# Substitutions at the interface of a minibinder and a DUF2380 protein

The starting design was a 63-residue minibinder modelled against a DUF2380 domain-containing protein from Pseudomonadota.

Target sequence: MNIRPGFHSAVRAIFSALLGASALASVAAAETVEPLAVASFDFRDTSGEVANQMAEHEARLTAFMLTVREKLAENRKITLTSLACEHEQCTARKLGIAELSKQAKSAGASHLLIGEVHKMSTLVGWVKYALLDLNSNKPTCDRFLTYRGDTDEAWQRAARFVARDVERSCIP

Starting design: QKRKSRKGLTSLDYLQAWMNSTHNEQIARAKEAEARGEFGEDGIIQFPSFTLEDMDDLFDDDE

Backbone model:
């Protein structure tokens, strides 16, 4: 006689336990969003190269910063905020980190990215950058990288490296 | 001797000094790495950073 309903209690208990536990655990993994201000990077040329390259370097720095901002904005854990200053003046050396921090806090940012591109020779440049935690006023990271090539492509590779390092290693 | 003190200096003051620095030690290390051919295929080397704590020795010599 195989029609005994003695198994219903065990099957019901299994159903109830599985449904409740699994659904709730999945929802707990929500990501936080960090409002990030990105200062323009300074540029310094100590290469001694005599050719007038100012327009080329200004264009490369503009494209560098666009790439950094665009790559960071693609990250769902990041929301870019605006600084009140104009881009060319919004740098750590021109405006100062204290004033940049004040403007970033006023815009609701939790972090501020600052940096400088430094052409050291005909072929070699440096990027230094730091991500500042505006709540503690301490950097979460500070970095040097050296890149080879004073070309559009080389500056773009450096920009992509900076953005990737910031989003993967500097932001909590 | 030198008039250095931590009074009134903030983390932002140290970070500003770091941004203003010429980084002569890091420049020398980069030039040495270039001379040894240590740049990777993408032409990038990342060096250890110069932390704010490493700068305390310059600002705290009046023990």
């Amino acid at each position: 006689m195989n029609i005994r309903p003695g198994f219903h209690s065990a099957v019901r208990a299994i159903f109830s336990a599985l449904l409740g536990a699994s659904a709730l655990a999945s929802v707990a993994a929500a990501e936080t969003v960090e409002p990030l201000a990105v200062a323009s990077f300074d540029f310094r040329d100590t290469s001694g190269e005599v050719a007038n390259q100012m327009a080329e370097h200004e264009a490369r720095l503009t494209a560098f910063m666009l790439t950094v901002r665009e790559k960071l904005a693609e990250n769902r854990k990041i929301t870019l905020t605006s600084l009140a200053c104009e881009h060319e003046q919004c740098t750590a050396r021109k405006l100062g980190i204290a004033e940049l921090s004040k403007q970033a806090k006023s815009a609701g940012a939790s972090h501020l990215l600052i940096g400088e591109v430094h052409k050291m020779s005909t072929l070699v440049g440096w990027v230094k950058y730091a991500l500042l935690d505006l709540n503690s006023n301490k950097p979460t990271c500070d970095r040097f990288l050296t890149y080879r090539g004073d070309t559009d492509e080389a500056w773009q590779r450096a920009a992509r490296f900076v953005a990737r390092d910031v989003e993967r290693s500097c932001i909590p | 001797q030198k008039r250095k003190s931590r009074k009134g200096l903030t983390s932002l003051d140290y970070l500003q000094a770091w941004m203003n620095s010429t980084h002569n030690e890091q420049i020398a290390r980069a030039k040495e790495a270039e001379a040894r051919g240590e740049f990777g295929e993408d032409g990038i080397i990342q060096f250890p950073s110069f932390t704010l704590e490493d700068m305390d020795d310059l600002f705290d010599d009046d023990e």

The binder's second helix laid L12, L15, W18 and M19 across a target surface that included I97, I114, K128 and L132. Its third helix crossed target M120 and W126, and the following loop ran alongside a target strand, pairing its backbone with F144, T146 and R148. Every structure was predicted, and every effect on binding was a computed judgement of the modelled interface, not a measurement. Each variant was made from, and compared with, the best design so far, called the baseline.

## A30->V

The A30->V substitution tightened the binder's predicted grip on the target. In the third helix, alanine had only grazed target T146, whereas valine rested against target M120, W126 and T146. The larger nonpolar side chain probably filled space that a methyl group had left open. This variant became the baseline.

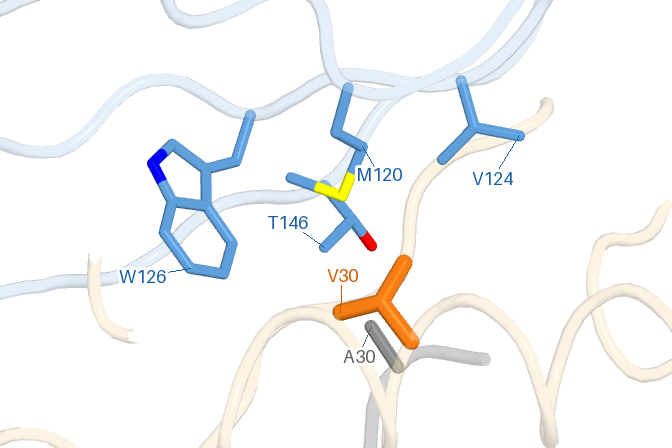
A30->V beside target M120, V124, W126 and T146, with the old side chain gray, the new one orange and target residues blue. These views use one predicted model apiece and draw its polar contacts as dashes; a bond that most other predictions lack is treated as absent in the text.

## L12->S and I45->G

L12->S and I45->G were evaluated together, and the computed effect on binding was strongly unfavorable. In the second helix, L12 had lain against target A98, L132 and N137, while loop residue I45 had paired its backbone with target T146. The variant could not be placed reliably on the target. Lost nonpolar packing and a more flexible loop were both plausible causes. Neither substitution was kept.

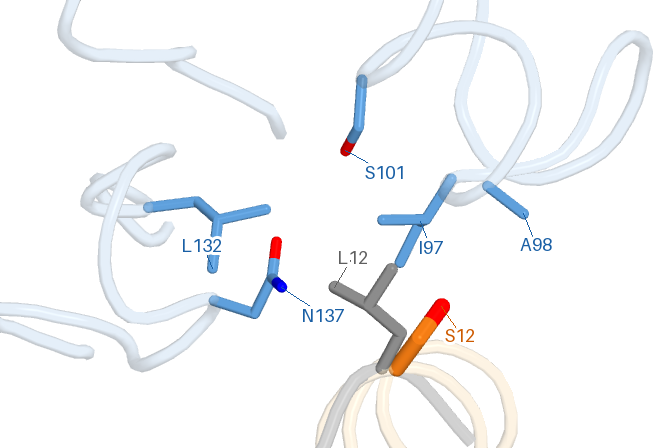
L12->S with target I97, A98, L132 and N137.

## T22->S and V30->A

Between the baseline and the variant carrying T22->S and V30->A, the better predicted binder was the baseline. Loop residue T22 had leaned on target R44, which serine scarcely reached. Alanine at position 30 touched target T146 but gave up M120 and W126. Reversing the earlier gain probably contributed, although the serine's share was unknown.

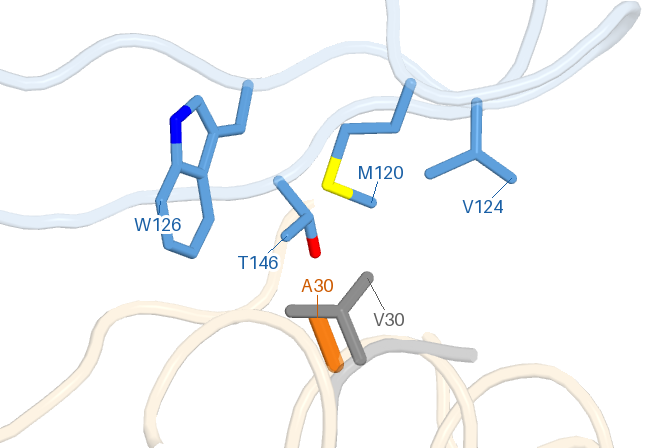
V30->A with target M120, V124, W126 and T146.

## W18->Y

With W18->Y, the modelled grip loosened. From the second helix, tryptophan had spread over target K128, Y129, A130, D142 and F144. Tyrosine retained only the packing and backbone hydrogen bond with K128. Its smaller ring apparently could not cover the same breadth of the target's sheet, and W18 was retained.

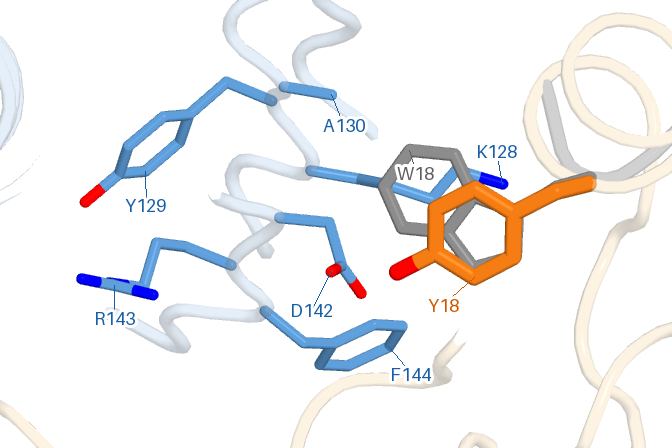
W18->Y with target K128, Y129, A130, D142 and F144.

## E34->Y and F39->Y

The prediction for E34->Y with F39->Y was favorable. At position 34 in the third helix, a salt bridge to target R148 gave way to ring packing against target L123, V124 and R148. In the loop, Y39 stayed against target T146, Y147 and R148, adding a hydrogen bond to T146 and another from its backbone to R148. Tyrosine seemed to suit this mixed polar and nonpolar patch, though neither substitution could be credited alone. Both entered the baseline.

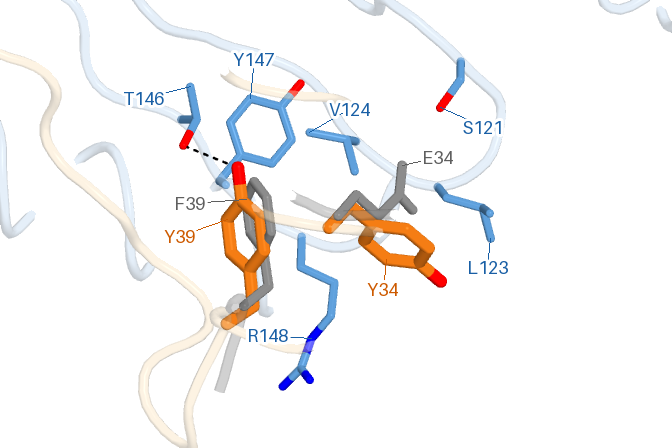
E34->Y and F39->Y with target L123, V124, T146, Y147 and R148.

## Q46->E

The baseline was predicted to bind better than its Q46->E variant. The loop glutamine had made only glancing contacts. Glutamate formed a salt bridge with target R143 and met target F161, but also approached the negatively charged target D165. That repulsion, perhaps with the loss of binder Y34's packing on target R148, may have outweighed the new bridge.

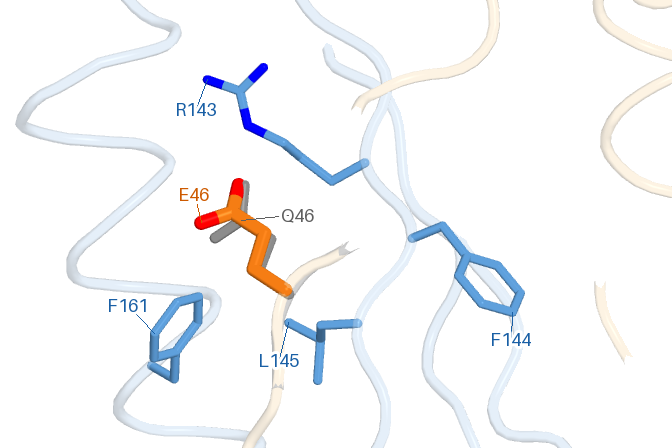
Q46->E with target R143, F144, L145 and F161.

## Q26->E and S49->V

Together, Q26->E and S49->V weakened the predicted hold on the target. Residue 26, in the third helix, shifted from target F144 to W126. Loop residue 49 lost its hydrogen bond to the backbone of target D142 and settled against F144. Either the new charge or the missing hydroxyl could have been responsible, and the baseline stood.

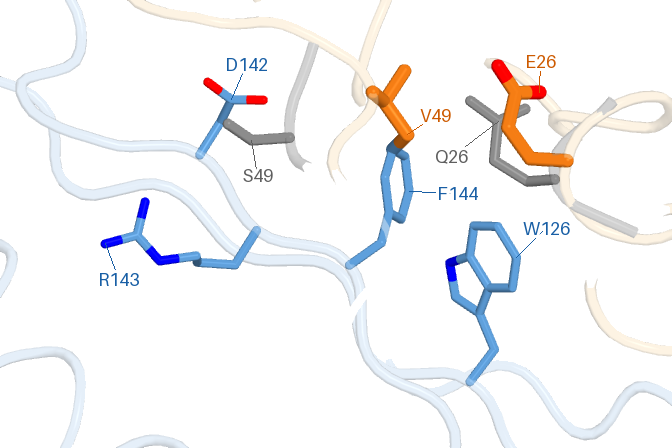
Q26->E and S49->V with target W126, D142, R143 and F144.

## Y34->F and Y39->F

When Y34->F and Y39->F were assessed, the computed call was unfavorable. F34 touched target V124 and T146 but left L123 and R148. F39 lost its hydrogen bonds and kept only its packing against target R148. One or both hydroxyls may have helped to seat the rings, and the tyrosines stayed.

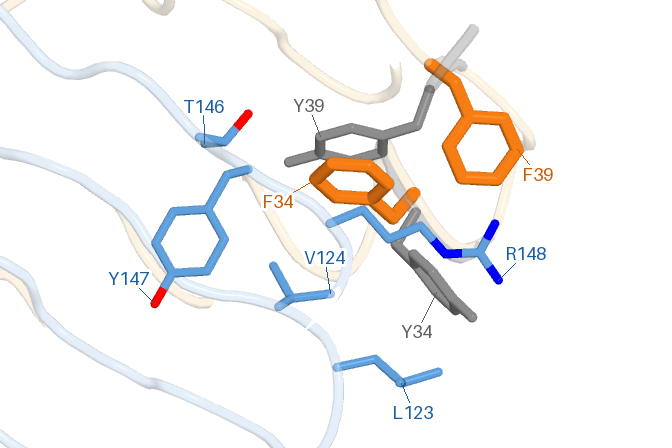
Y34->F and Y39->F with target L123, V124, T146, Y147 and R148.

## Q26->E

Of the baseline and the variant with Q26->E alone, the baseline was the stronger predicted binder. Glutamate kept glutamine's contact with target F144 and added W126, so local packing did not explain the result. Elsewhere, binder V30 left target V124 and binder Y34 left target L123, suggesting that the charge unsettled the third helix.

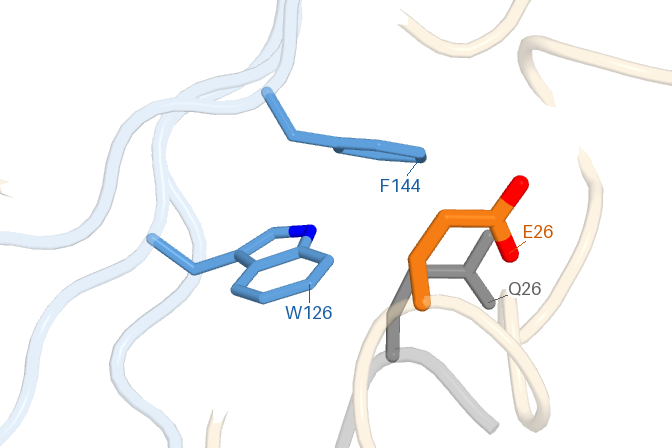
Q26->E with target W126 and F144.

## S49->V

On its own, S49->V greatly loosened the predicted grip and was discarded. Valine lay against target D142 and R143 but could not replace serine's hydrogen bond to the D142 backbone. Binder L12, V30 and Y34 also lost contacts. A small hydroxyl side chain probably helped anchor the loop, although the contacts did not explain why the penalty was milder alongside Q26->E.

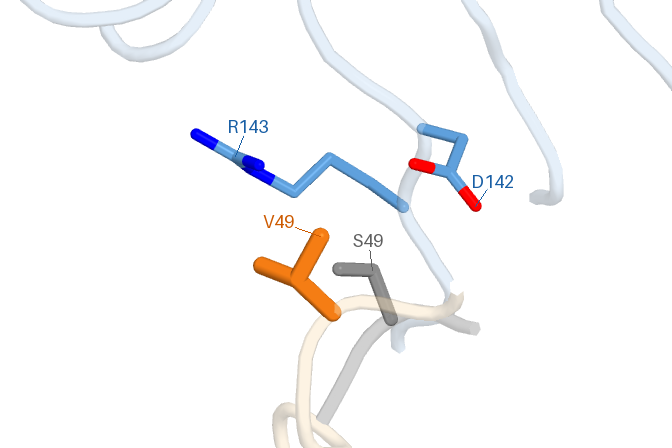
S49->V with target D142 and R143.

## L15->V and Q46->I

The computed effect of L15->V with Q46->I was unfavorable. In the second helix, valine kept leucine's contact with target I97 but exchanged target I114 for L132, which binder L12 no longer touched. I46 rested on target F161, where glutamine had only brushed the surface. The shorter valine may have fitted its nonpolar patch less well, but its effect was not isolated. Neither change was adopted.

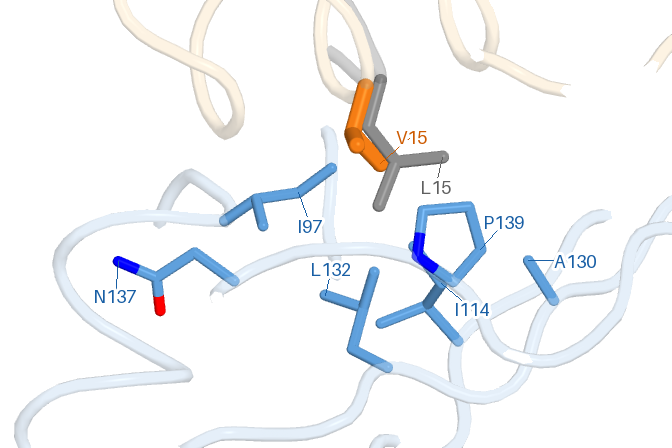
L15->V with target I97, I114, A130 and L132.

## L12->I and I44->V

Set against the variant with L12->I and I44->V, the baseline remained the better predicted binder. I12 gained target I97 but lost L132. In the loop, V44 kept target L145 and F161 but no longer reached R157. Both substitutions preserved nonpolar character, so shape or reach probably mattered at one or both sites.

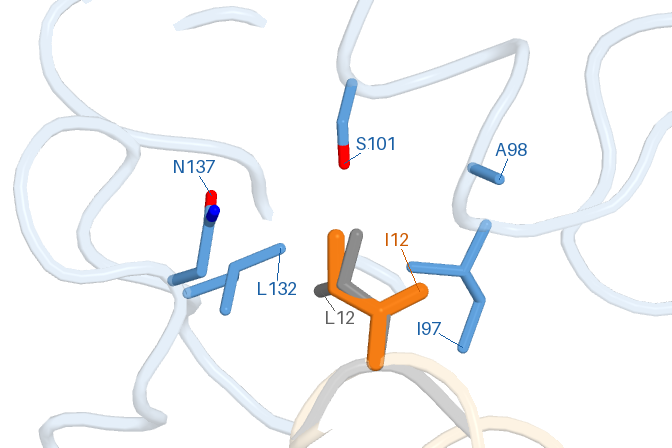
L12->I with target I97, A98, L132 and N137.

## Y34->F and I45->A

With Y34->F and I45->A, the predicted grip neither tightened nor loosened appreciably. F34 still lay against target L123 and V124, though not R148, and A45 preserved the backbone pairing with target T146. Unless opposing effects cancelled, neither the Y34 hydroxyl nor the bulk of I45 was essential, which pointed toward position 39 in the earlier loss of both tyrosines. The baseline was unchanged.

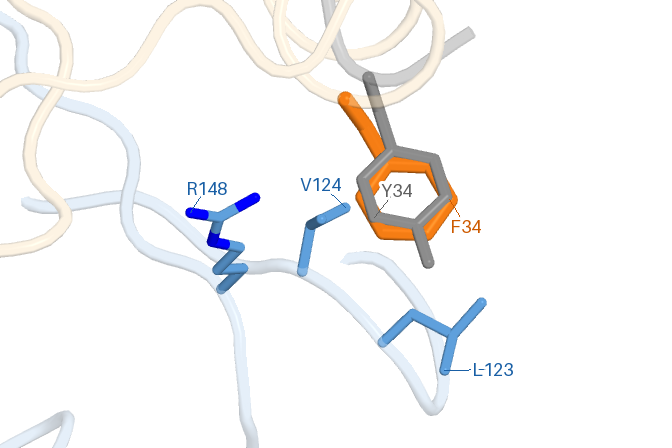
Y34->F with target L123, V124 and R148.

## W18->Q and I44->T

Evaluation of W18->Q with I44->T gave an unfavorable prediction. Q18 kept the hydrogen bond from its backbone to target K128 but none of tryptophan's packing. T44 touched target T146 in place of L145, R157 and F161. Each substitution put a smaller, polar group where a hydrophobic one had covered the target, so both may have contributed. Neither was retained.

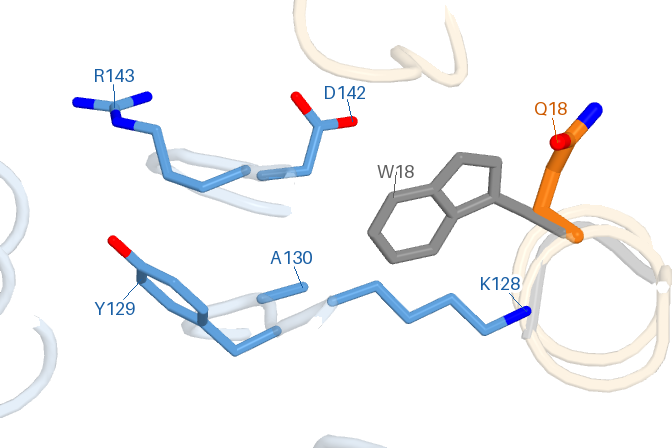
W18->Q with target K128, Y129, A130 and D142.

## I45->A and F47->L

Between the baseline and the variant carrying I45->A and F47->L, the better predicted binder was the variant. Both loop residues kept their backbone pairing with the target strand. Phenylalanine had lain against target T146, whereas leucine met both F144 and T146. Elsewhere, binder N20 gained packing against target R93, while binder Y39 lost its hydrogen bond to target T146. Leucine may have fitted the strand more closely, but it was never tried alone. Both substitutions were carried forward.

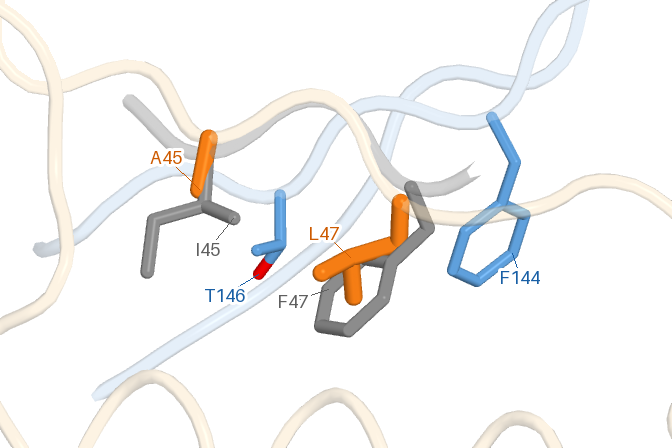
I45->A and F47->L with target F144 and T146.

## L15->F and Q16->Y

The modelled hold slackened with L15->F and Q16->Y. F15 touched target I97 but lost I114 and L132. Its helical neighbor Q16 had hydrogen-bonded to the backbone of target A92 and I97, whereas tyrosine found no stable contact. The rings were possibly too bulky here, and the glutamine amide may have been missed. The pair was dropped.

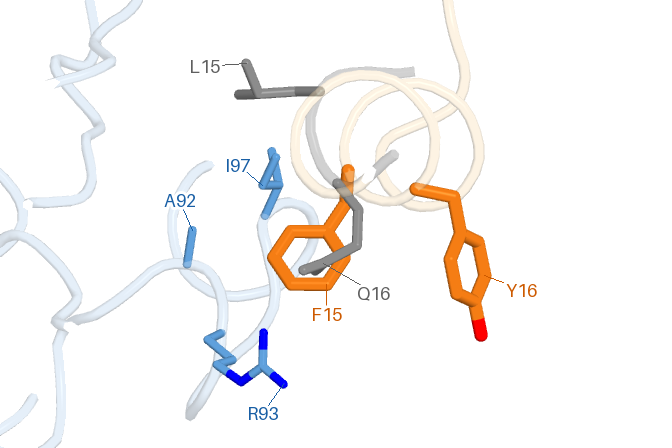
L15->F and Q16->Y with target A92, R93 and I97, the old binder laid onto the new pose.

## Q16->D and L47->M

For Q16->D with L47->M, the computed verdict was unfavorable. Aspartate, shorter than glutamine and lacking its amide donor, lost the hydrogen bonds to target A92 and I97. M47 retained its pairing and packing with target F144 but lost T146. Either loss could have accounted for the result, and the baseline was kept.

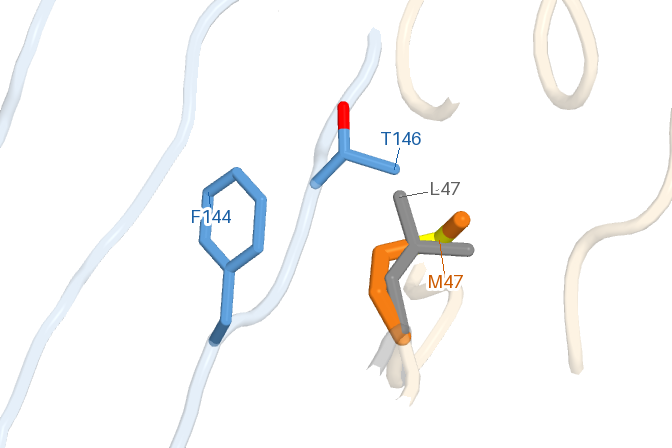
L47->M with target F144 and T146.

## I44->N

Of the baseline and the I44->N variant, the baseline was by far the better predicted binder. Isoleucine had nestled among target L145, A158 and F161, where a strand met a helix. With asparagine, no dependable bound arrangement emerged. Because the side chains are similar in size, the likely cause was placing a polar amide in a hydrophobic site.

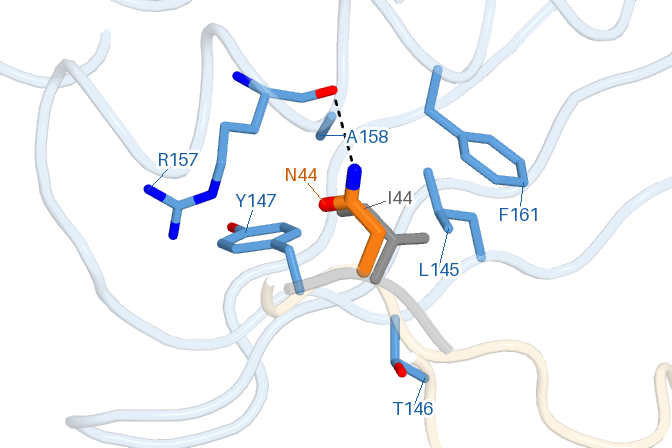
I44->N with target L145, R157, A158 and F161.

## L12->Y and W18->S

The predicted grip loosened with L12->Y and W18->S. Y12 reached target I97 and S101 and hydrogen-bonded to target N137, but left L132. S18 kept only the bond from its backbone to target K128. As with the other replacements of W18, lost ring packing was a likely cost, although Y12 may have added to it. Neither substitution was adopted.

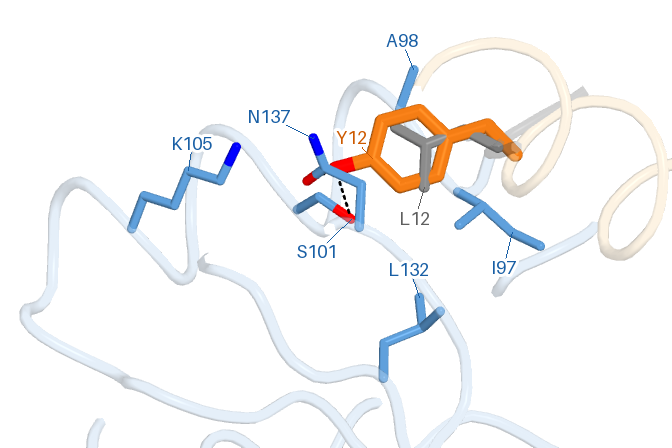
L12->Y with target I97, A98, S101, L132 and N137.

## The design with A30->V, E34->Y, F39->Y, I45->A and F47->L

The best design combined these five substitutions. Its interface was modelled with confidence, and it was predicted to bind far better than the starting design.

Final design: QKRKSRKGLTSLDYLQAWMNSTHNEQIARVKEAYARGEYGEDGIAQLPSFTLEDMDDLFDDDE

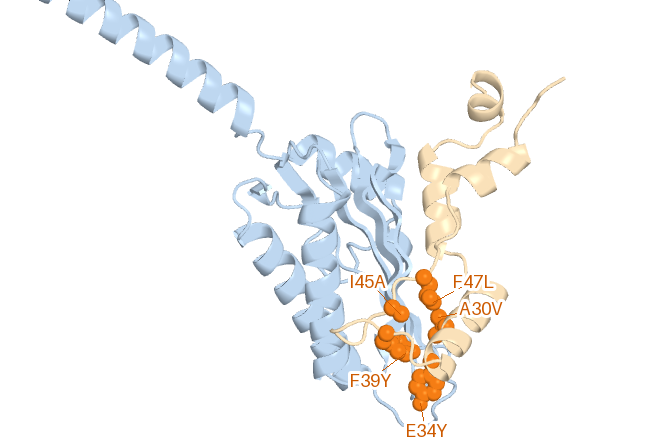
The whole final complex, with the target pale blue, the binder pale orange and side chains that differ from the start as orange spheres.

The predictions favored a binder that covered the target's nonpolar patches while pairing its backbone with the strand at target F144 and T146. Single substitutions gave the clearest evidence: the binder did best with a broad tryptophan at 18 over target K128 and A130, valine at 30 against target M120, a hydrophobic isoleucine at 44 beside target L145 and F161, and a hydrogen-bonding serine at 49 next to target D142.

Paired substitutions gave more tentative support to leucines at binder positions 12, 15 and 47, glutamine at 16, an aromatic ring at 34 and tyrosine at 39. Alanine sufficed at 45, where the backbone made the contact. The predictions argued against glutamate at 26 or 46 and smaller side chains at 18, and most strongly against asparagine at 44, valine at 49, and serine at 12 combined with glycine at 45.